# Side-chain preferences of a minibinder against a Bilophila phage tail assembly protein

A methionine on a target helix marked the middle of the binding site, with acidic residues and a leucine nearby and proline-containing loops on either side. The target was a phage tail assembly protein from Bilophila, possibly a single domain of it, and the 93-residue binder faced it with its second and third helices.

Target sequence: MEKTAQATLSAPITVQGKKTDILTLRRATLGDDEDAMDMAISFNRGNNPVTVELCTLSIVTGVPYDVLRTLDEDDIGAIRAAHNSLRPTKPKKKEEAETATATTQGEGSTASA

Starting binder sequence: SLRERVMAAKRYLGRVAEEMARRGVSEADVAEFRGQRDFYFGLFDYHLDLMEANPSDDDEAREDRRRFARLARRFVGMARALARRLIREAAAQ

A model of the two together, with the target as the first chain:
Amino acid sequence: MEKTAQATLSAPITVQGKKTDILTLRRATLGDDEDAMDMAISFNRGNNPVTVELCTLSIVTGVPYDVLRTLDEDDIGAIRAAHNSLRPTKPKKKEEAETATATTQGEGSTASA
Amino acid sequence: SLRERVMAAKRYLGRVAEEMARRGVSEADVAEFRGQRDFYFGLFDYHLDLMEANPSDDDEAREDRRRFARLARRFVGMARALARRLIREAAAQ
């Protein structure tokens, strides 16, 4: 099951002809990160972390890159926070239990690679 | 292992940054290069952690490892090219 997150914008934007103030993000895959690098390279900014991140956000939100560049810092911050919430810093490793039930109380999907 | 190769590439780019400084590349450009290295190797560590936490040998997992290797090689190649260009520009001043 794929996880998603939402970012609420302070002002609506137009995406595909519709106004929306809520963006739904999917978790970025390796392929999305590769595509983001390709986009940044096409802008001659492939080594620029800010540009690569905005390209990733464009891919996982479906919002064109140029539109994302127009957003204020608070709105970009909300989108970035939603993106980071889907990408934990380290995958959790289960600790082996000696006598207790070994399962954690999982509520989500297993992370996909 | 894949993680060992990634860590070797990270160390290599650390040495490249030191060479840039020795060759007169500006402090700002060297700092930016190091920031790019840290950003990308953070991303690489994240994906390595995912692959190691849930190892598999099916076709999807093999494709993910190939895609990861391509991504890492492309970054290292671009970083080398950028460093070479900045060194040439510094020498021309």
């Amino acid at each position: 099951m794929e996880k998603t997150a939402q970012a609420t914008l302070s002002a609506p934007i137009t995406v595909q002809g519709k106004k929306t103030d809520i963006l739904t993000l999917r978790r970025a895959t390796l392929g999305d990160d590769e595509d983001a690098m390709d986009m940044a390279i096409s802008f001659n900014r492939g080594n620029n972390p800010v540009t690569v991140e905005l390209c990733t956000l464009s891919i996982v939100t479906g919002v064109p890159y140029d539109v994302l560049r127009t957003l204020d810092e608070d709105d970009i911050g909300a989108i970035r926070a939603a993106h980071n919430s889907l990408r934990p810093t380290k995958p959790k490793k289960k600790e082996e239990a000696e006598t207790a039930t070994a399962t954690t109380q999982g509520e989500g999907s297993t992370a996909s690679a | 292992s894949l993680r060992e190769r990634v860590m070797a590439a990270k160390r290599y780019l650390g040495r490249v940054a030191e060479e840039m400084a020795r060759r007169g590349v500006s402090e700002a450009d060297v700092a930016e290069f190091r920031g790019q290295r840290d950003f990308y190797f953070g991303l690489f560590d994240y994906h390595l952690d995912l692959m190691e936490a849930n190892p598999s040998d099916d076709d999807e997992a093999r494709e993910d490892r190939r895609r990861f290797a391509r991504l890492a090689r492309r970054f290292v190649g671009m970083a080398r090219a950028l460093a070479r260009r900045l060194i040439r520009e510094a020498a021309a001043q």

All structures and outcomes described here were computed, and none was measured. Each candidate was made from, and compared with, the best design so far, called the reference.

## 1. Y46W and D49E

On binder helix 2, Y46 lay against target R87 and P88, and D49 against target P91. The predictions suggested that Y46W with D49E left affinity lower. No reliable binding mode emerged. The larger indole may have fitted the loop poorly, but its effect was not isolated.

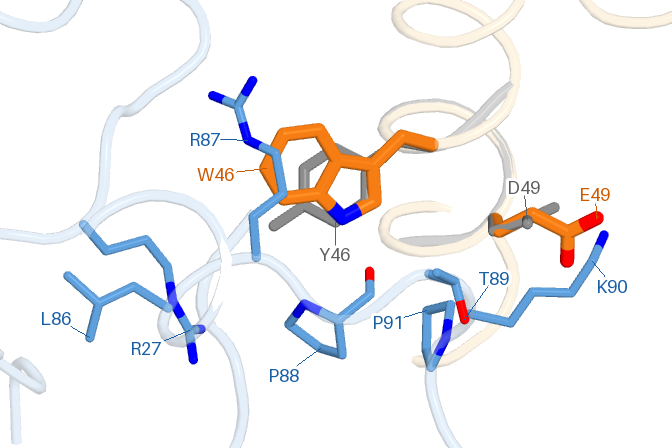
Y46W and D49E overlaid on the earlier pose near target R87, P88 and P91, with old side chains gray, new ones orange and target residues blue. Dashes in these pictures mark polar contacts in a single prediction; the text follows the consensus of the predictions, so the two can differ.

## 2. L43R

L43R replaced a helix 2 leucine that rested on target D33. The variant was predicted to bind less avidly than the reference, and its placement was uncertain. Although arginine can pair with aspartate, there may have been too little room for its long, charged side chain.

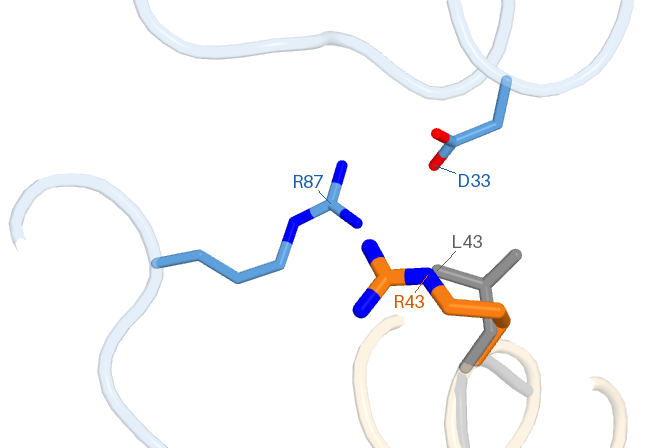
L43R overlaid on the earlier pose beside target D33 and R87.

## 3. Q36E and Y40M

Binder Q36 touched target N47 and P49, while Y40 touched target M37 and V52. These helix 2 residues also hydrogen-bonded to the target backbone, at N47 and G46 respectively. Applied to the reference, Q36E with Y40M disfavored modelled binding. No dependable complex was obtained. Both substitutions removed hydrogen-bond donors, so either could have loosened the hold on this loop.

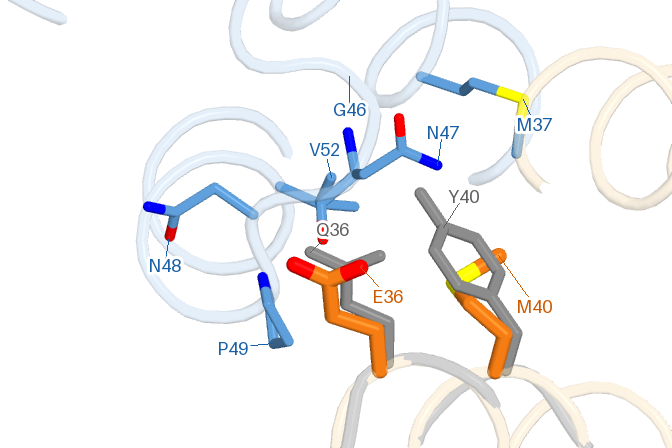
Q36E and Y40M overlaid on the earlier pose near target M37, G46, N47, P49 and V52.

## 4. D49L and R74N

D49L altered the contact with target P91, and R74N replaced a helix 3 arginine that formed a salt bridge with target D38. With both in place, the binder was expected to bind more loosely, and it could not be positioned reliably. Short, neutral asparagine cannot form that bridge, a plausible cause that was not tested alone.

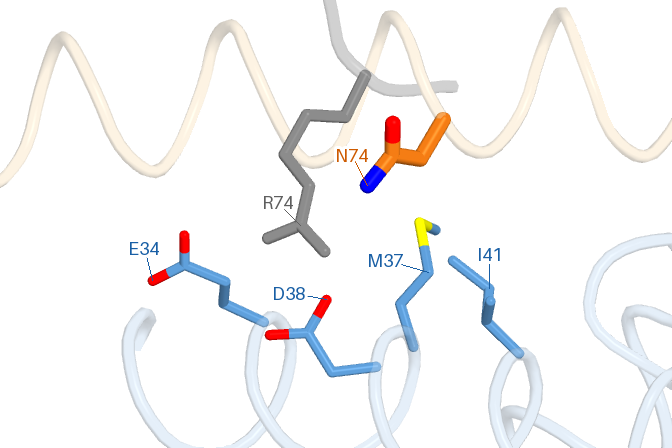
R74N with target E34, M37, D38 and I41.

## 5. D49L and F75D

Here D49L, next to target P91, accompanied F75D, at a helix 3 position that only grazed target M37 and N47. The pair rendered the binder far less potent in the predictions, with no trustworthy pose. Exchanging an aromatic ring for a carboxylate may have disturbed the binder's own packing, although D49L could also have contributed.

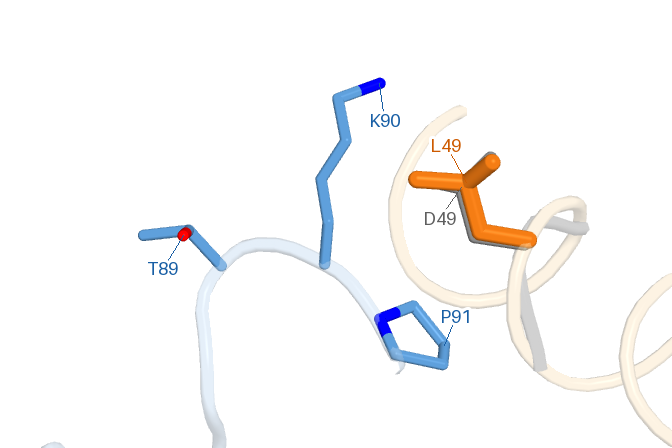
D49L overlaid on the earlier pose near target T89, K90 and P91.

## 6. R67Y

On helix 3, R67 lay against target L30 and formed a salt bridge with target E34. Its substitution, R67Y, tended to worsen computed binding. The new contacts could not be established, but a rigid, uncharged ring may have been a poor substitute for a flexible cation here.

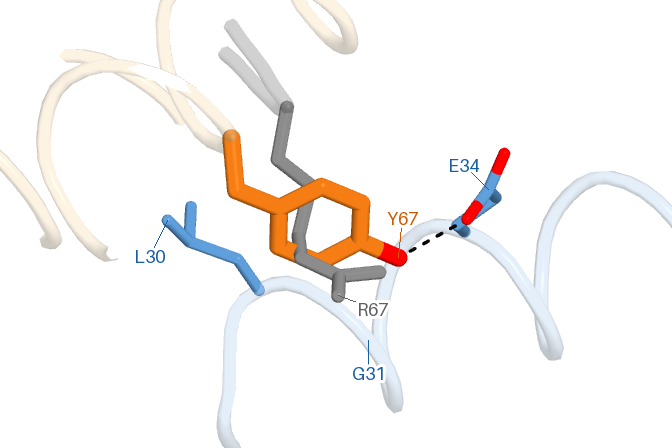
R67Y with target L30, G31 and E34.

## 7. M78L

M78L changed a helix 3 methionine that contacted target M37, I41 and G46. It appeared to leave predicted affinity higher, and the candidate became the reference. L78 retained target I41 and G46, and a backbone hydrogen bond to target N47 appeared. The shorter, branched side chain perhaps let the helix settle against the loop.

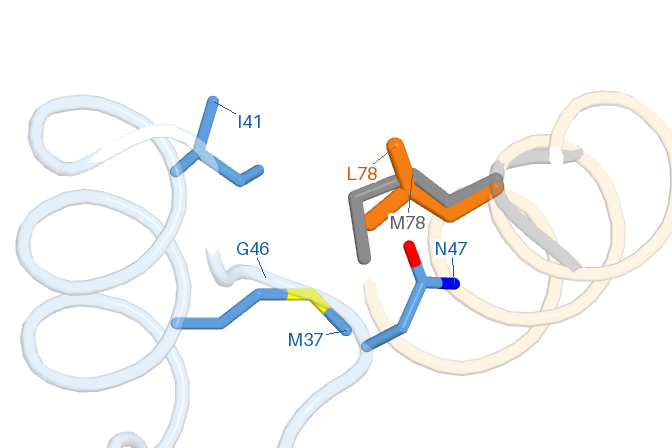
M78L near target M37, I41, G46 and N47, with the old binder overlaid on the new pose.

## 8. R67L

R67L removed the arginine that touched target L30 and paired with target E34. This variant was expected to bind less avidly than the reference. L67 reached only target L30, and binder R74 lost its packing against target M37 and I41. In this background, a purely hydrophobic contact apparently could not compensate for losing E34.

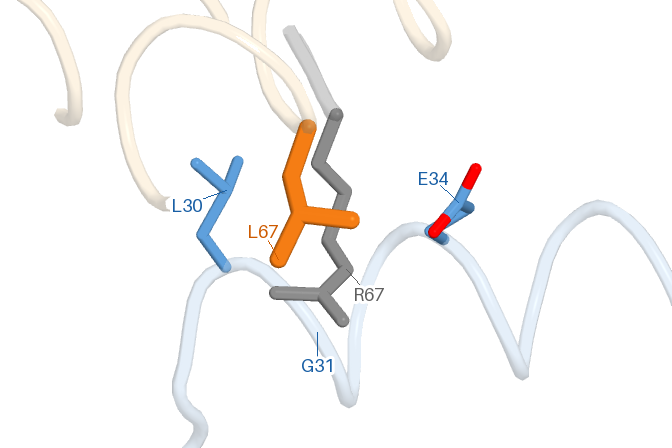
R67L with target L30, G31 and E34.

## 9. H47I

Binder H47, on helix 2, rested on target L30 and hydrogen-bonded to target D33. Applied to the reference, H47I strongly disfavored predicted binding, and no credible arrangement was found. Isoleucine has neither a flat ring nor a polar group, so the loss probably reflected a missing hydrogen bond, a poorer fit, or both.

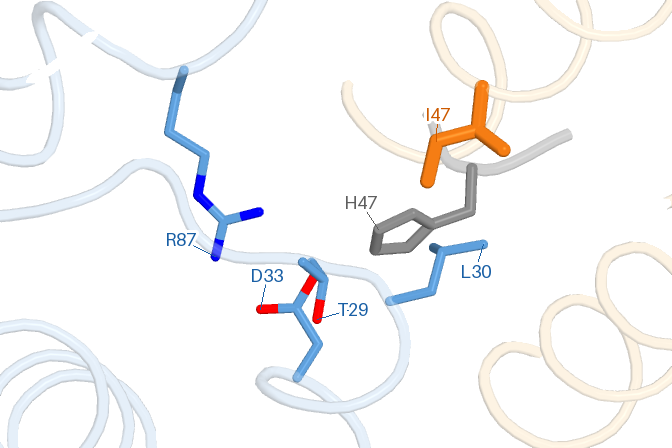
H47I with target T29, L30, D33 and R87.

## 10. L71M

L71M replaced a helix 3 leucine that, in the reference, contacted target M37. Once it was introduced, the binder was predicted to bind far more tightly, and the substitution was carried forward.

The pose shifted, and M71 lay across target L30, D33 and E34. Binder A53 gained contact with target P91 and binder D64 with target L30, while binder Y40 parted from target V52. Methionine's longer, unbranched chain probably followed the target helix more closely, allowing a better overall seating.

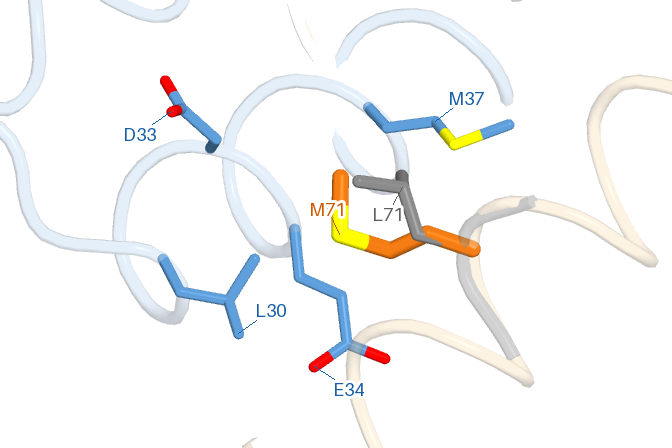
L71M near target L30, D33, E34 and M37, with the old binder overlaid on the new pose.

## 11. E4L and A53D

Binder E4, on helix 1, had no consistent target partner, whereas A53, on helix 2, touched target P91. E4L with A53D seemed to leave computed affinity about where it was, and neither was kept. L4 still lacked a partner, and D53 formed a salt bridge with target K90. Such peripheral ion pairs often add little because water competes for both charges.

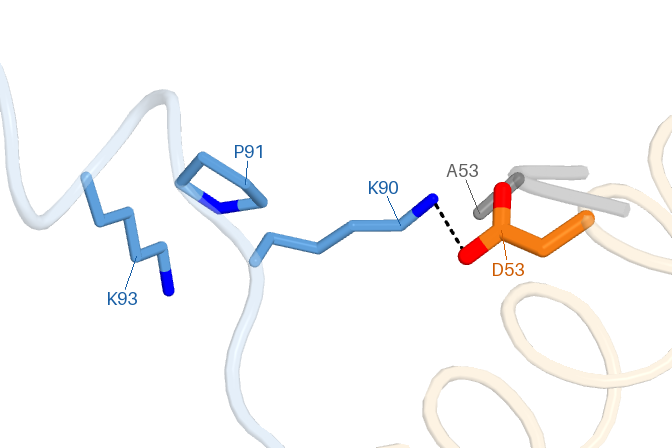
A53D with target K90, P91 and K93.

## 12. L78S

L78S exchanged the leucine lying on target I41 and G46 for a small polar residue. The modelled variant bound less avidly than the reference. S78 hydrogen-bonded to target N47 but gave up both packing contacts, and binder A53 left target P91. Nonpolar bulk here was apparently worth more than the hydrogen bond.

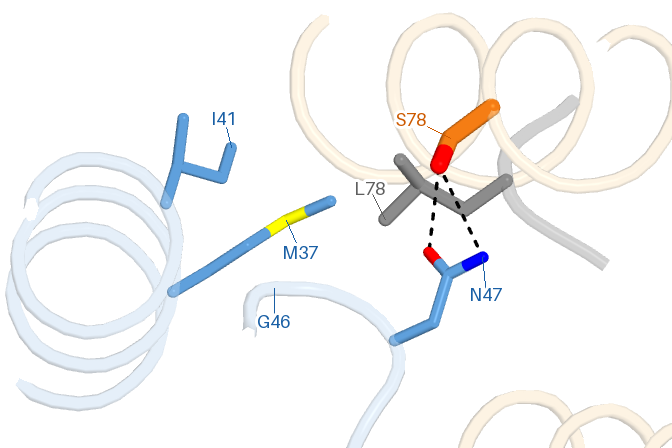
L78S with target M37, I41, G46 and N47.

## 13. D49E and R67M

By now binder D49 formed a salt bridge with target K90, while R67 lay along target L30 and G31 and paired with E34. Applied together, D49E and R67M were roughly binding-neutral in the predictions, and the reference stood.

E49 preserved its bridge, whereas M67 kept only the packing. Binder Q36, L78 and L82 gained interactions with target N47, as contacts with target P49 and P91 were lost. The gains and losses may have balanced.

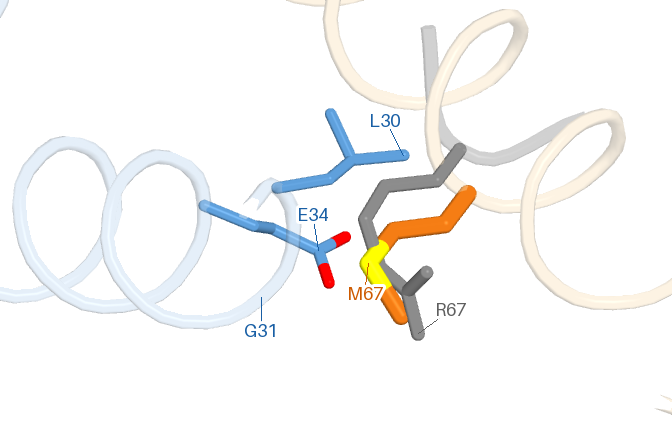
R67M with target L30, G31 and E34.

## 14. D49Y

D49Y removed the aspartate paired with target K90. With tyrosine in place, the binder was expected to bind much as before, and the change was not retained. Y49 leaned on target K90 and P91, and contacts elsewhere changed as in the preceding candidate. Ring packing may have stood in for the ion pair.

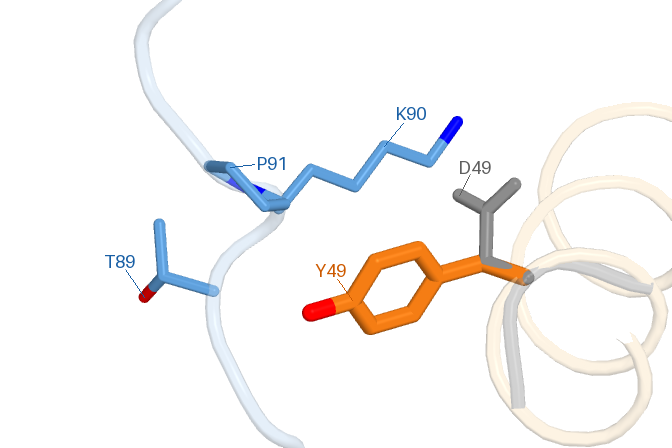
D49Y near target T89, K90 and P91, with the old binder overlaid on the new pose.

## 15. F68L and R74K

On helix 3, F68 touched target L30, while R74 lay on target M37 and I41 and paired with D38. F68L with R74K rendered the binder more potent in the predictions, and both entered the reference.

In a shifted pose, L68 still met target L30, and K74 bridged target E34 and D38 while touching M37. Binder A53 and M71 lost target P91 and L30, respectively. Either the double salt bridge or the smaller residue at 68 could explain the gain.

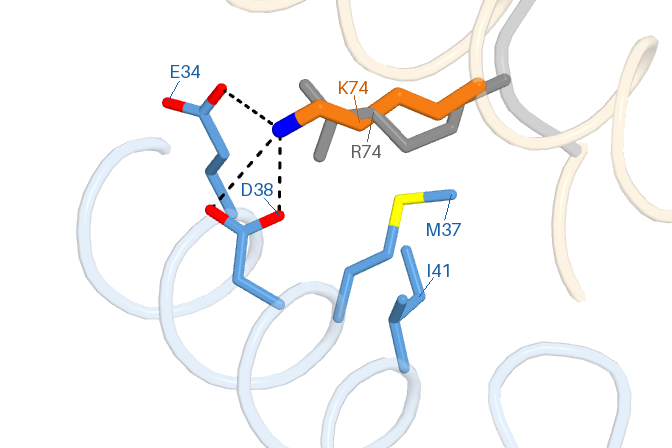
R74K with target E34, M37, D38 and I41.

## 16. M71R and L82T

Binder M71 now contacted target D33, E34 and M37, and L82, farther along helix 3, only brushed target N47. The combination of M71R and L82T worsened predicted binding greatly, leaving no reliable pose. Despite the nearby acids, burying a bulky charge at 71 may have been costly, though a contribution from L82T could not be excluded.

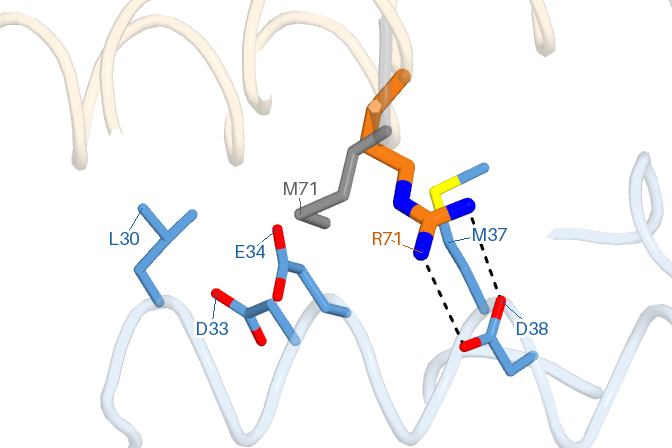
M71R with target L30, D33, E34, M37 and D38.

## 17. R67S

R67S shortened the side chain that ran along target L30 and G31 to pair with E34. It appeared to leave predicted affinity about where it was, and arginine was retained. S67 touched target L30 and hydrogen-bonded to target E34. That bond may have sufficed, or the substitutions adopted nearby may have reduced dependence on this position.

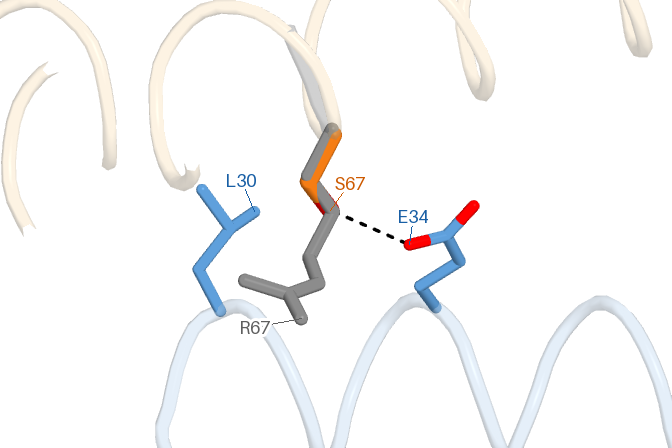
R67S near target L30 and E34, with the old binder overlaid on the new pose.

## 18. D49Y and F75Y

D49Y again replaced the partner of target K90, and F75Y modified a ring in marginal contact with target M37 and N47. The variant was predicted to bind about as well as the reference, which was kept. Y49 lay against target K90, Y75 remained marginal, and binder Q36, M71 and L82 gained contacts without evident benefit. Unlike aspartate, tyrosine at 75 presumably preserved the ring's packing.

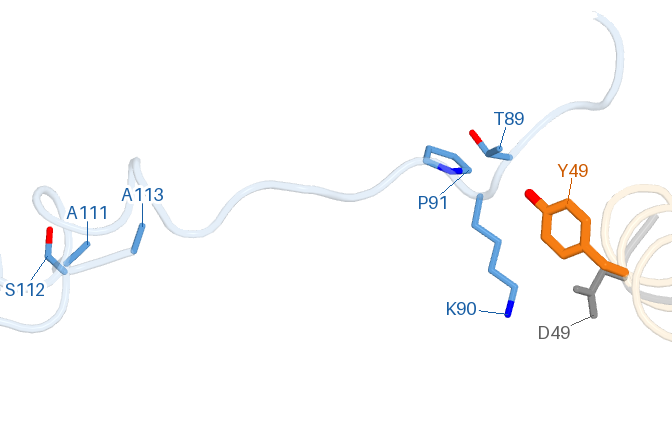
D49Y with target T89, K90 and P91.

## 19. F39Y

Binder F39, on helix 2, sat against target P49 and V52. Applied to the reference, F39Y was essentially neutral for computed binding and was not adopted. Y39 kept both contacts, suggesting that the ring did the work and the hydroxyl added little.

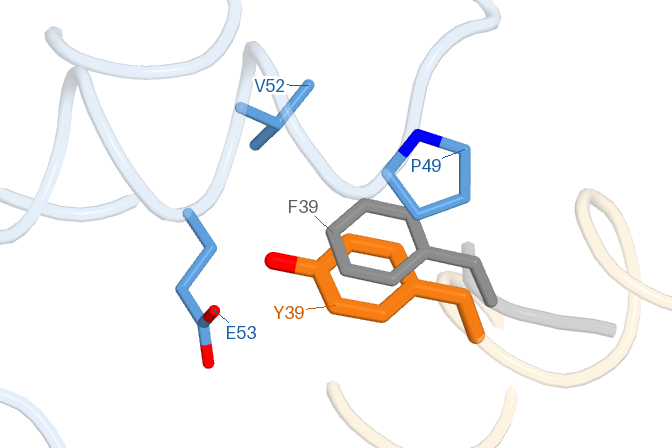
F39Y with target P49, V52 and E53.

## The final design and the target's preferences

The best design was candidate 15, which carried F68L, L71M, R74K and M78L. Its interface was modelled with confidence, and it was predicted to bind far better than the start.

Final binder sequence: SLRERVMAAKRYLGRVAEEMARRGVSEADVAEFRGQRDFYFGLFDYHLDLMEANPSDDDEAREDRRRLARMARKFVGLARALARRLIREAAAQ

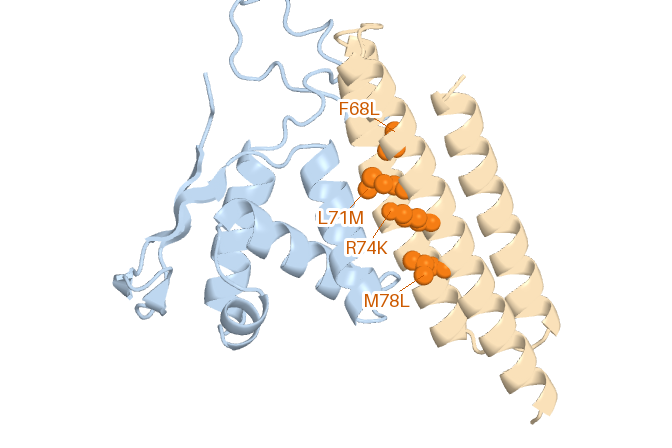
The final complex, with the target pale blue, the binder pale orange and side chains differing from the start as orange spheres.

On binder helix 3, the predictions favored methionine at 71 against target D33, E34 and M37, and leucine at 78 against target I41 and G46. Lysine at 74, between target E34 and D38, was favored jointly with leucine at 68. Binder R67 and R70 also paired with target E34, although R70 was never varied. Tyrosine and leucine at 67 fared worse in earlier backgrounds, whereas serine, and methionine alongside D49E, were tolerated later.

On helix 2, the predictions favored keeping H47 and L43 at target D33, and either ring tested at 39 suited target P49 and V52. Support for binder Q36, Y40 and Y46 came only from paired substitutions, while position 49 accepted an acid or tyrosine. The clearest changes to avoid were isoleucine at 47, arginine at 43 and serine at 78, along with, on paired evidence, arginine at 71 and aspartate at 75. Overall, the models favored nonpolar side chains against the target helix, with positive charges reaching its acids from the flanks.